Tryptophan 2,3-dioxygenase is a heme enzyme that opens the indole ring of tryptophan, and the target here came from a Marinimicrobia bacterium. The site was mostly helical, with a hydrophobic pocket bordered by loops and charged side chains. All structures and outcomes below came from computational prediction and may not reflect real binding.

Target sequence: MKYDEYLNLNTLLSLQKPHTDEPTELMFIVAHQSSELWFKVLIGELNNYGYAVNLKRIIRIFNHLNSLWDIVTTMSYEDYENFRDTLGTASGKQSEQYMEMERLLKDLRRKLGWKWSERCIEKQELLDVENAFKKWQFSHMKAVERIIGNRPGTGGTSGVDYLKRAVDKPLWD

Starting minibinder: MEEMLESLREFGLTEEEVAEAEASMRKYSGAQIFYGVVDYLIENEDNFDDDLIADILYDLLWEYF

Computed backbone of the complex, before any changes:
């Protein structure tokens, strides 16, 4: 089996279909498509039995996903405006894989609960999973905010405090 | 604009509250209409639960991407 056969590269590399000639549109597509591939991996990991759930891998995947926002924020407002209207209502909010991943993540402590009392180390790693996920969420919202521009005529607003409040809500009671 | 207004209805705002938020959004243009919702909710924050305001703003910002 050759490399390109194993990865189905001809198909994979044909799936980016920009609507415009704007060069940053391809980067925008790849950022979202790569995130969806990692959500698929996360869903698989989170569906393992409790003792087989690899918390360290999940943490590192969220750290990787968080780093993708640094790439997206190289897009200027003007770049974004050149293609955004062609997308209509499309946004990451519509991702069924994200919703499933988040649901599984919120259920994770309950799924691990019986073994938690016997293994203090997993408690710290579970908190590290939460922190990695929240950093990803916050960096996402900051990336959107950075691209659409700051509120005209204001120097820092209580809107940012509410965004932090939304993200800082505990995943687990 | 219409998508954000529909999201506000889904969060439970009344048609009067949605109309007031729309008026605030019309003070802005392009992608910045989000800040019209921020202005409205903050000006009226005594009428809304803080967790509800937080959830609305997070949800609407996500509509961009």
């Amino acid at each position: 089996m050759k490399y390109d056969e194993y990865l189905n590269l001809n198909t994979l590399l044909s799936l980016q279909k920009p609507h415009t000639d704007e060069p940053t549109e391809l980067m925008f597509i790849v950022a979202h498509q790569s995130s969806e591939l990692w959500f698929k991996v996360l869903i698989g990991e989170l569906n393992n039995y409790g003792y087989a759930v690899n918390l360290k891998r999940i943490i590192r995947i969220f750290n990787h996903l968080n780093s993708l926002w640094d790439i997206v924020t190289t897009m200027s407002y003007e770049d974004y405006e050149n293609f955004r209207d062609t997308l209509g209502t499309a946004s990451g909010k519509q991702s069924e894989q994200y919703m499933e991943m988040e649901r599984l993540l919120k259920d994770l402590r309950r799924k691990l609960g019986w073994k938690w009392s016997e293994r203090c180390i997993e408690k710290q790693e579970l908190l590290d999973v939460e922190n990695a996920f929240k950093k990803w969420q916050f960096s996402h919202m900051k990336a959107v905010e950075r691209i659409i521009g700051n509120r005209p005529g204001t120097g820092g607003t209580s809107g940012v405090d509410y965004l932090k409040r939304a993200v800082d809500k505990p995943l687990w009671d | 604009m219409e998508e954000m207004l529909e999201s506000l209805r889904e969060f439970g705002l009344t048609e009067e509250e949605v109309a007031e938020a729309e008026a605030s959004m019309r003070k802005y243009s392009g992608a910045q209409i989000f800040y019209g919702v921020v202005d409205y909710l903050i000006e009226n924050e005594d009428n809304f639960d803080d967790d509800l305001i937080a959830d609305i703003l997070y949800d609407l910002l996500w509509e961009y991407f």

Each variant mutated the incumbent, the best binder so far, and was compared with it.

## Variant 1: A31V and L57Q

Binder A31, in helix 3, lay against target Y77 and I148, while L57, in helix 4, rested on target Y162. The sequence containing A31V and L57Q was predicted to bind more loosely. Both replacements kept those partners, but binder D50 lost its hold on target Y162. A polar glutamine may have suited that aromatic ring poorly, although valine could share the blame.

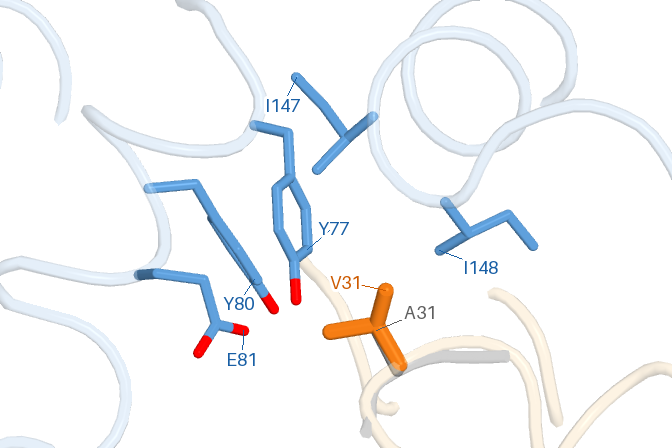
A31V near target Y77 and I148, with the old side chain gray, the new one orange and target residues blue. Dashes in these pictures mark polar contacts in a single prediction; the description keeps to bonds found in a majority of the models.

## Variant 2: I53L and Y64W

Binder I53 touched target Y162. Binder Y64 contacted target V144 and I148, and its backbone hydrogen-bonded to target Y80 and R84. Once I53L and Y64W were in the sequence, predicted affinity was lower. No reliable pose emerged, so reshaped packing at either position was only a possible cause.

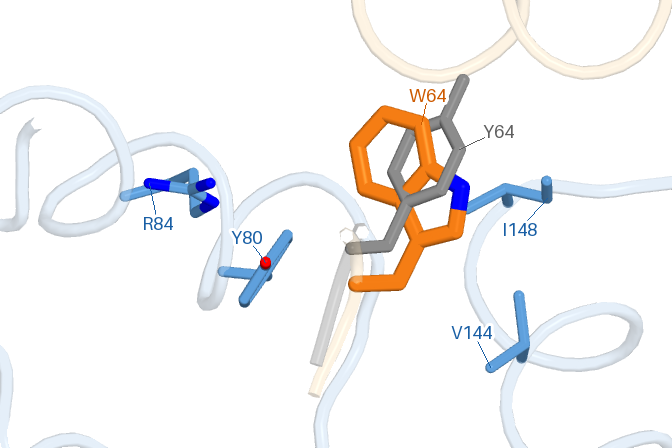
Y64W beside target Y80, R84, V144 and I148.

## Variant 3: E63S

Binder E63, late in helix 4, formed a salt bridge with target K93 and a backbone hydrogen bond to target R84. In a word, the prediction for E63S was neutral. Serine kept the backbone bond and gave up the bridge, which was apparently dispensable, perhaps because binder D59 also paired with that lysine.

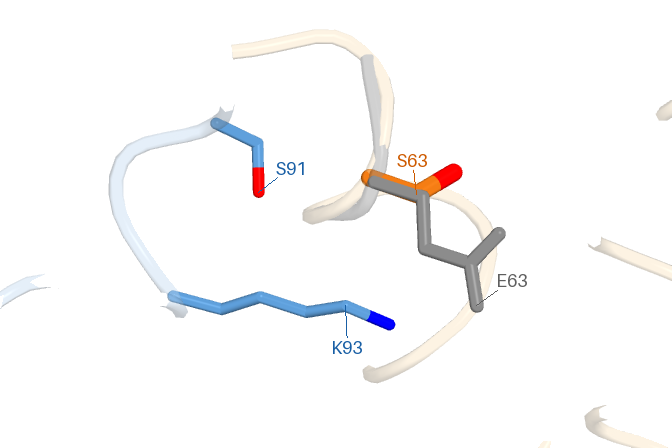
E63S near target S91 and K93.

## Variant 4: D50A and F65I

Binder D50 hydrogen-bonded to target Y162 and touched R165. The binder's terminal F65 filled a pocket lined by target residues including F28, H32, W69, V72, Y80 and H140. All told, the D50A/F65I variant was expected to bind more weakly. Alanine lost target Y162, and isoleucine no longer packed against target H32, V72, Y80, H140 or A143. An underfilled pocket and a missing hydrogen bond were both plausible costs.

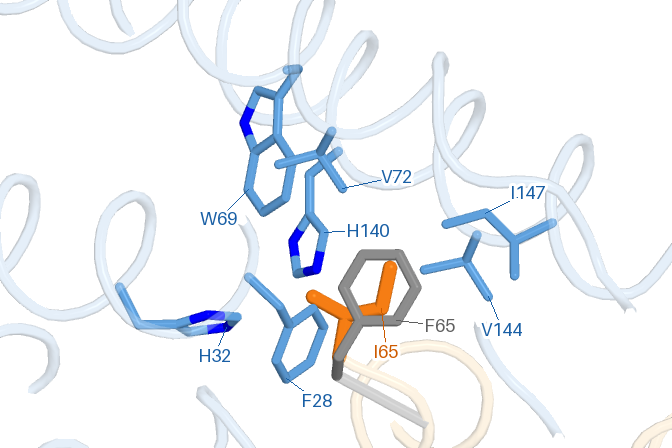
F65I among target F28, H32, W69, V72 and H140.

## Variant 5: E3L and Q32I

Binder E3, in helix 1, touched target T89, and Q32, in helix 3, grazed target I148 and G149. The sequence containing E3L and Q32I was predicted to bind far more loosely. Its placement was uncertain, and the sparse original contacts did not explain so large a loss.

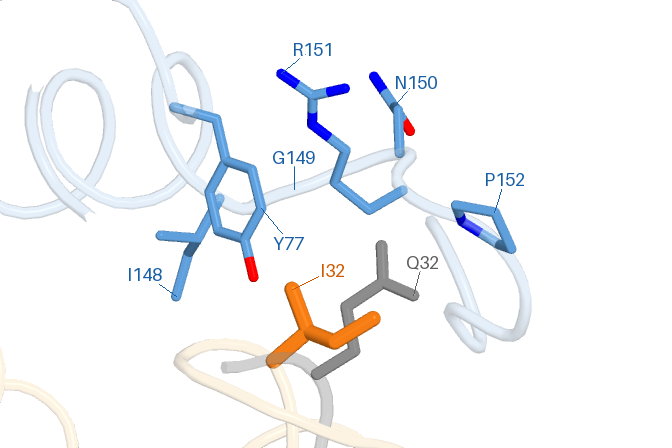
Q32I near target Y77, I148 and G149.

## Variant 6: V38S and F65Y

Binder V38, in helix 3, had no persistent target partner, whereas F65 occupied the pocket. With V38S and F65Y in place, computed affinity fell, and the complex could not be modelled with confidence. Tyrosine may have forced a hydroxyl into a space suited to phenylalanine, or serine may have destabilized the binder's helix.

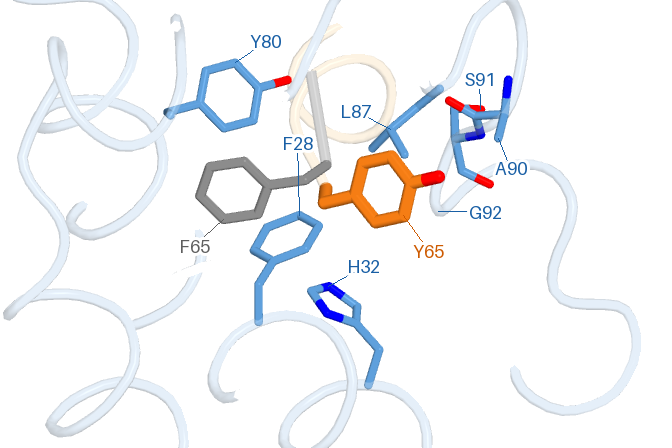
F65Y near target F28, H32, Y80 and G92.

## Variant 7: A31R and A54E

Binder A31 adjoined target Y77 and I148, and A54, in helix 4, nestled against target Y162, R165 and A166. The one-word forecast for A31R with A54E was worse. Yet arginine formed salt bridges with target E81 and D85, and glutamate with target R165 and K169. Binder residues 50 and 54 both stopped packing on target Y162, suggesting that exposed charge pairs could not repay the loss of a close fit.

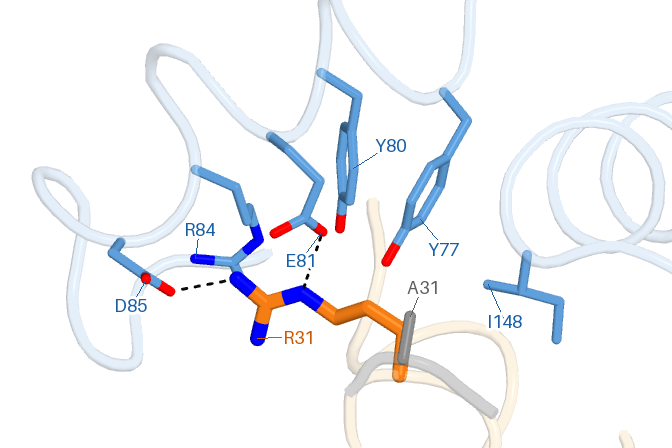
A31R beside target Y77, E81, R84 and D85.

## Variant 8: E3V and I53T

Binder E3 met target T89, and I53 leaned on target Y162. Overall, the E3V/I53T variant was expected to bind much more weakly, and it had no dependable pose. Both replacements were branched residues that favor helices poorly, and threonine also offered less hydrophobic surface, but neither mutation was isolated.

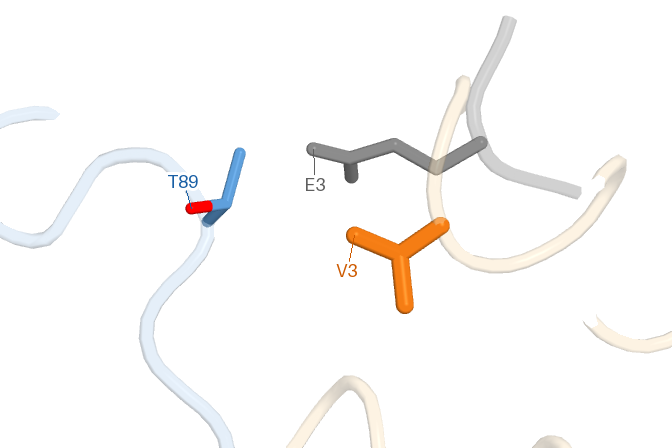
E3V beside target T89.

## Variant 9: Y35D and L41F

Binder Y35, in helix 3, lay along target G149, N150 and R151, hydrogen-bonding to the G149 backbone. Binder L41 made no regular target contact. The sequence containing Y35D and L41F was predicted to bind about as tightly as the incumbent. Aspartate bonded to the backbone of target N150 and R151, while phenylalanine stayed off the interface. The new bonds may have compensated for the lost ring.

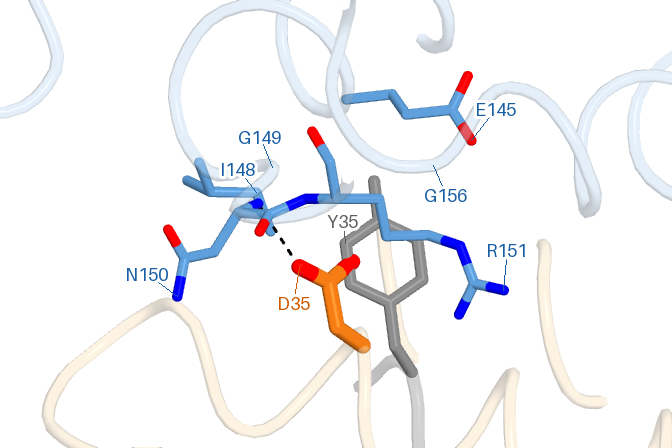
Y35D beside target G149, N150 and R151.

## Variant 10: A31E

Binder A31 sat against target Y77 and I148. Once A31E was introduced, predicted affinity was lower. Glutamate added contact with target Y80 but brought its negative charge close to target D85. Repulsion probably contributed, although the valine and arginine variants had also fared worse, so a preference for a small residue fitted the results more broadly.

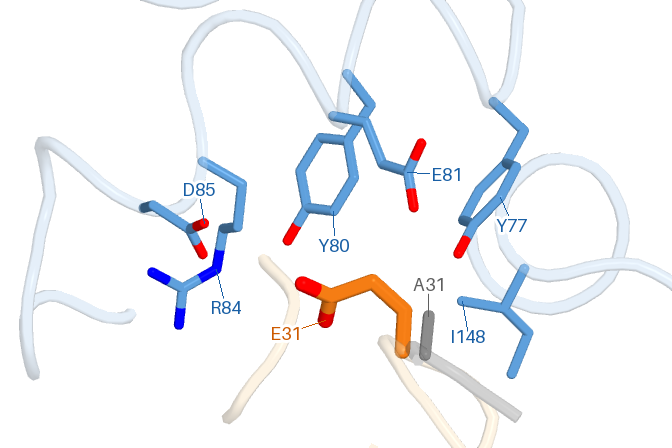
A31E near target Y77, Y80, D85 and I148.

## Variant 11: F34Y

Binder F34, in helix 3, had no lasting contact with the target. In a word, F34Y was predicted to be better, and this variant became the incumbent. Tyrosine settled against target I148, although binder F65 lost its backbone bond to target G92. The added hydroxyl had no identified target hydrogen bond, so improved packing was the likelier explanation.

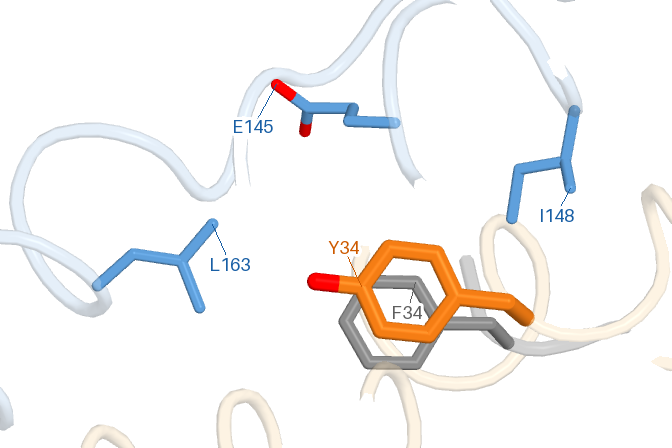
F34Y near target E145, I148 and L163.

## Variant 12: Y28N and Y35F

Binder Y28, in a loop, brushed target G155. Binder Y35 now lay on target E145, I148 and G149 and hydrogen-bonded to the E145 backbone. All told, the Y28N/Y35F variant was expected to bind more strongly, and both mutations were kept. Asparagine only skimmed target R151, while phenylalanine preserved the packing without the hydrogen bond. The hydroxyl thus seemed unnecessary, but the contacts did not explain the gain.

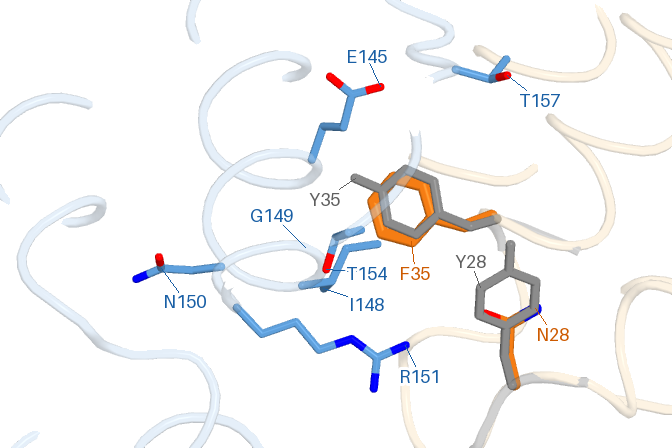
Y35F and Y28N near target E145, I148, G149 and R151.

## Variant 13: E20Q and N28F

Binder E20, in helix 2, lacked a stable target partner, and N28 made only glancing contact with target R151. The sequence containing E20Q and N28F was predicted to bind more tightly and replaced the incumbent. Phenylalanine packed against target R151 and G156, while glutamine remained outside the interface. An aromatic face suits both arginine and the exposed backbone of glycine, which probably helped, though removing the binder's charge at 20 could also have mattered.

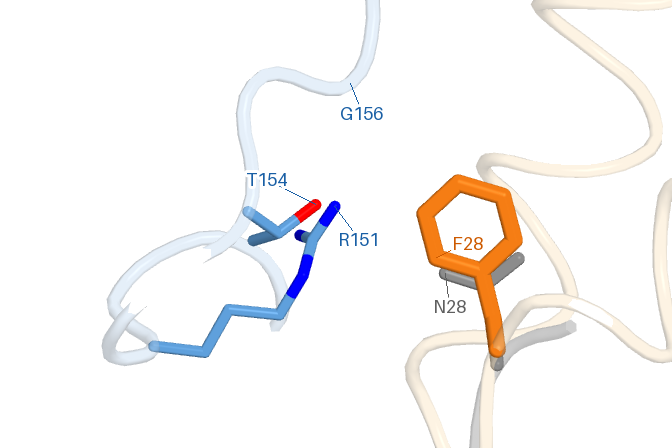
N28F beside target R151, T154 and G156.

## Variant 14: A54D and L61Q

Binder A54 fitted against target Y162, R165 and A166. Further along helix 4, L61 contacted target M141, V144, E145 and L163. After A54D and L61Q were introduced, predicted affinity was far lower, and no trustworthy pose was found. Both mutations put polar groups at packed positions, plausibly spoiling the fit and costing favorable contact with water.

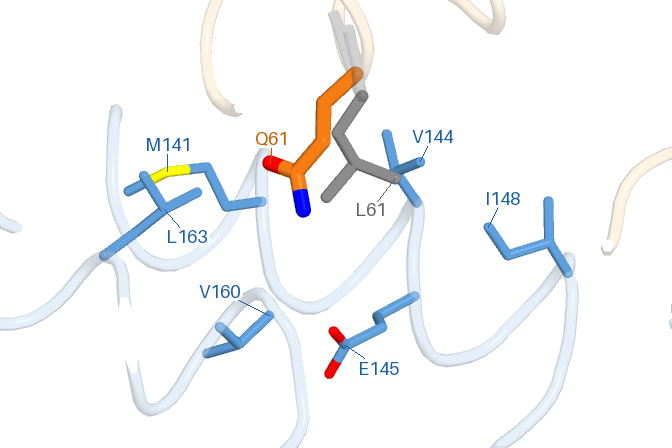
L61Q among target M141, V144, E145 and L163.

## Variant 15: A54L and L61W

Binder A54 again started beside target Y162, and L61 on the patch around target M141 and V144. Put briefly, the prediction for A54L with L61W was much worse. The binding arrangement was unresolved. Both replacements were hydrophobic but larger, suggesting that at least one position had little room to spare.

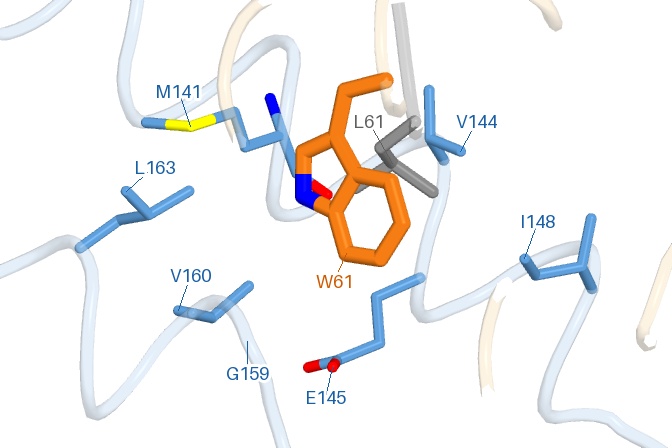
L61W among target M141, V144, I148 and L163.

## Variant 16: E3Q and L61E

Binder E3 by now scarcely reached target T89, while L61 covered the largely hydrophobic patch. On the whole, the E3Q/L61E variant was expected to bind far more weakly. Glutamine touched target T89, and glutamate remained against target M141, V144 and L163 but approached the like-charged E145. Binder D39 also lost its hydrogen bonds to target T157. Burial and repulsion of the new charge offered a likely explanation, although every variant altering binder E3 had also fared far worse.

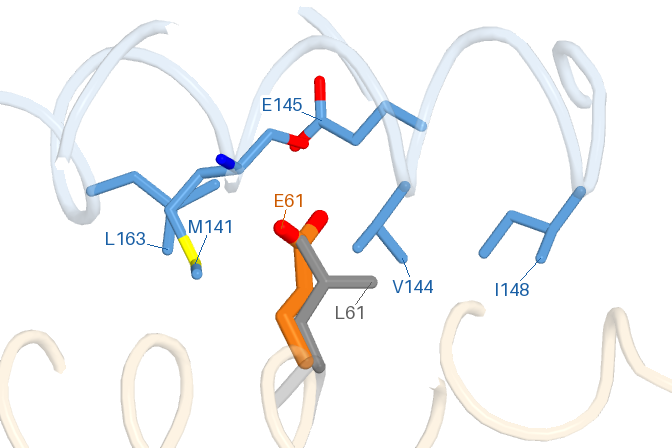
L61E beside target M141, V144, E145 and L163.

## The final design

Variant 13 was the best overall, carrying E20Q, Y28F, F34Y and Y35F relative to the start. It was predicted to bind far better than the starting design, with a confidently modelled interface.

Final sequence: MEEMLESLREFGLTEEEVAQAEASMRKFSGAQIYFGVVDYLIENEDNFDDDLIADILYDLLWEYF

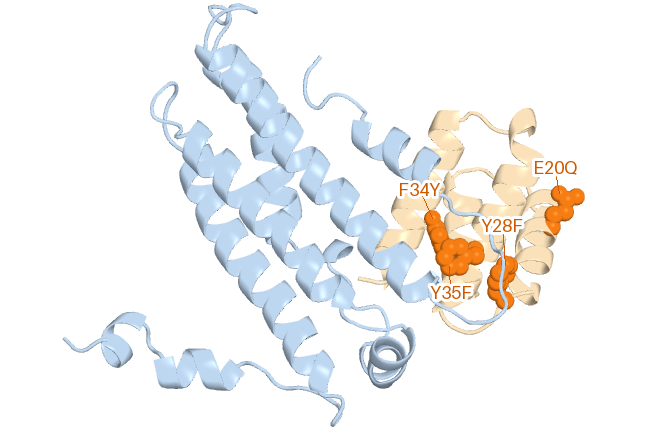
The final complex, with the target pale blue, the binder pale orange and side chains that differ from the start as orange spheres.

The predictions favored an interface carried by binder helix 4 and its terminus. Binder F65 filled the pocket around target W69, with aromatic Y58, W62 and Y64 packed nearby and a medium-sized hydrophobic L61 on target M141 and V144. Binder I53, A54, L57 and the hydrogen-bonding D50 surrounded target Y162. Acidic binder residues met target K93, R165 and K169, though the bridge from E63 appeared optional.

Along the other flank, the predictions favored binder F28 against target R151, a small A31, and aromatic Y34 and F35 against target I148. They disfavored extra bulk at binder 31 and 54, polar or oversized residues at 61, replacing F65, and acidic groups near target D85 or E145. Most of these cautions came from paired mutations, so they applied less certainly to any single position.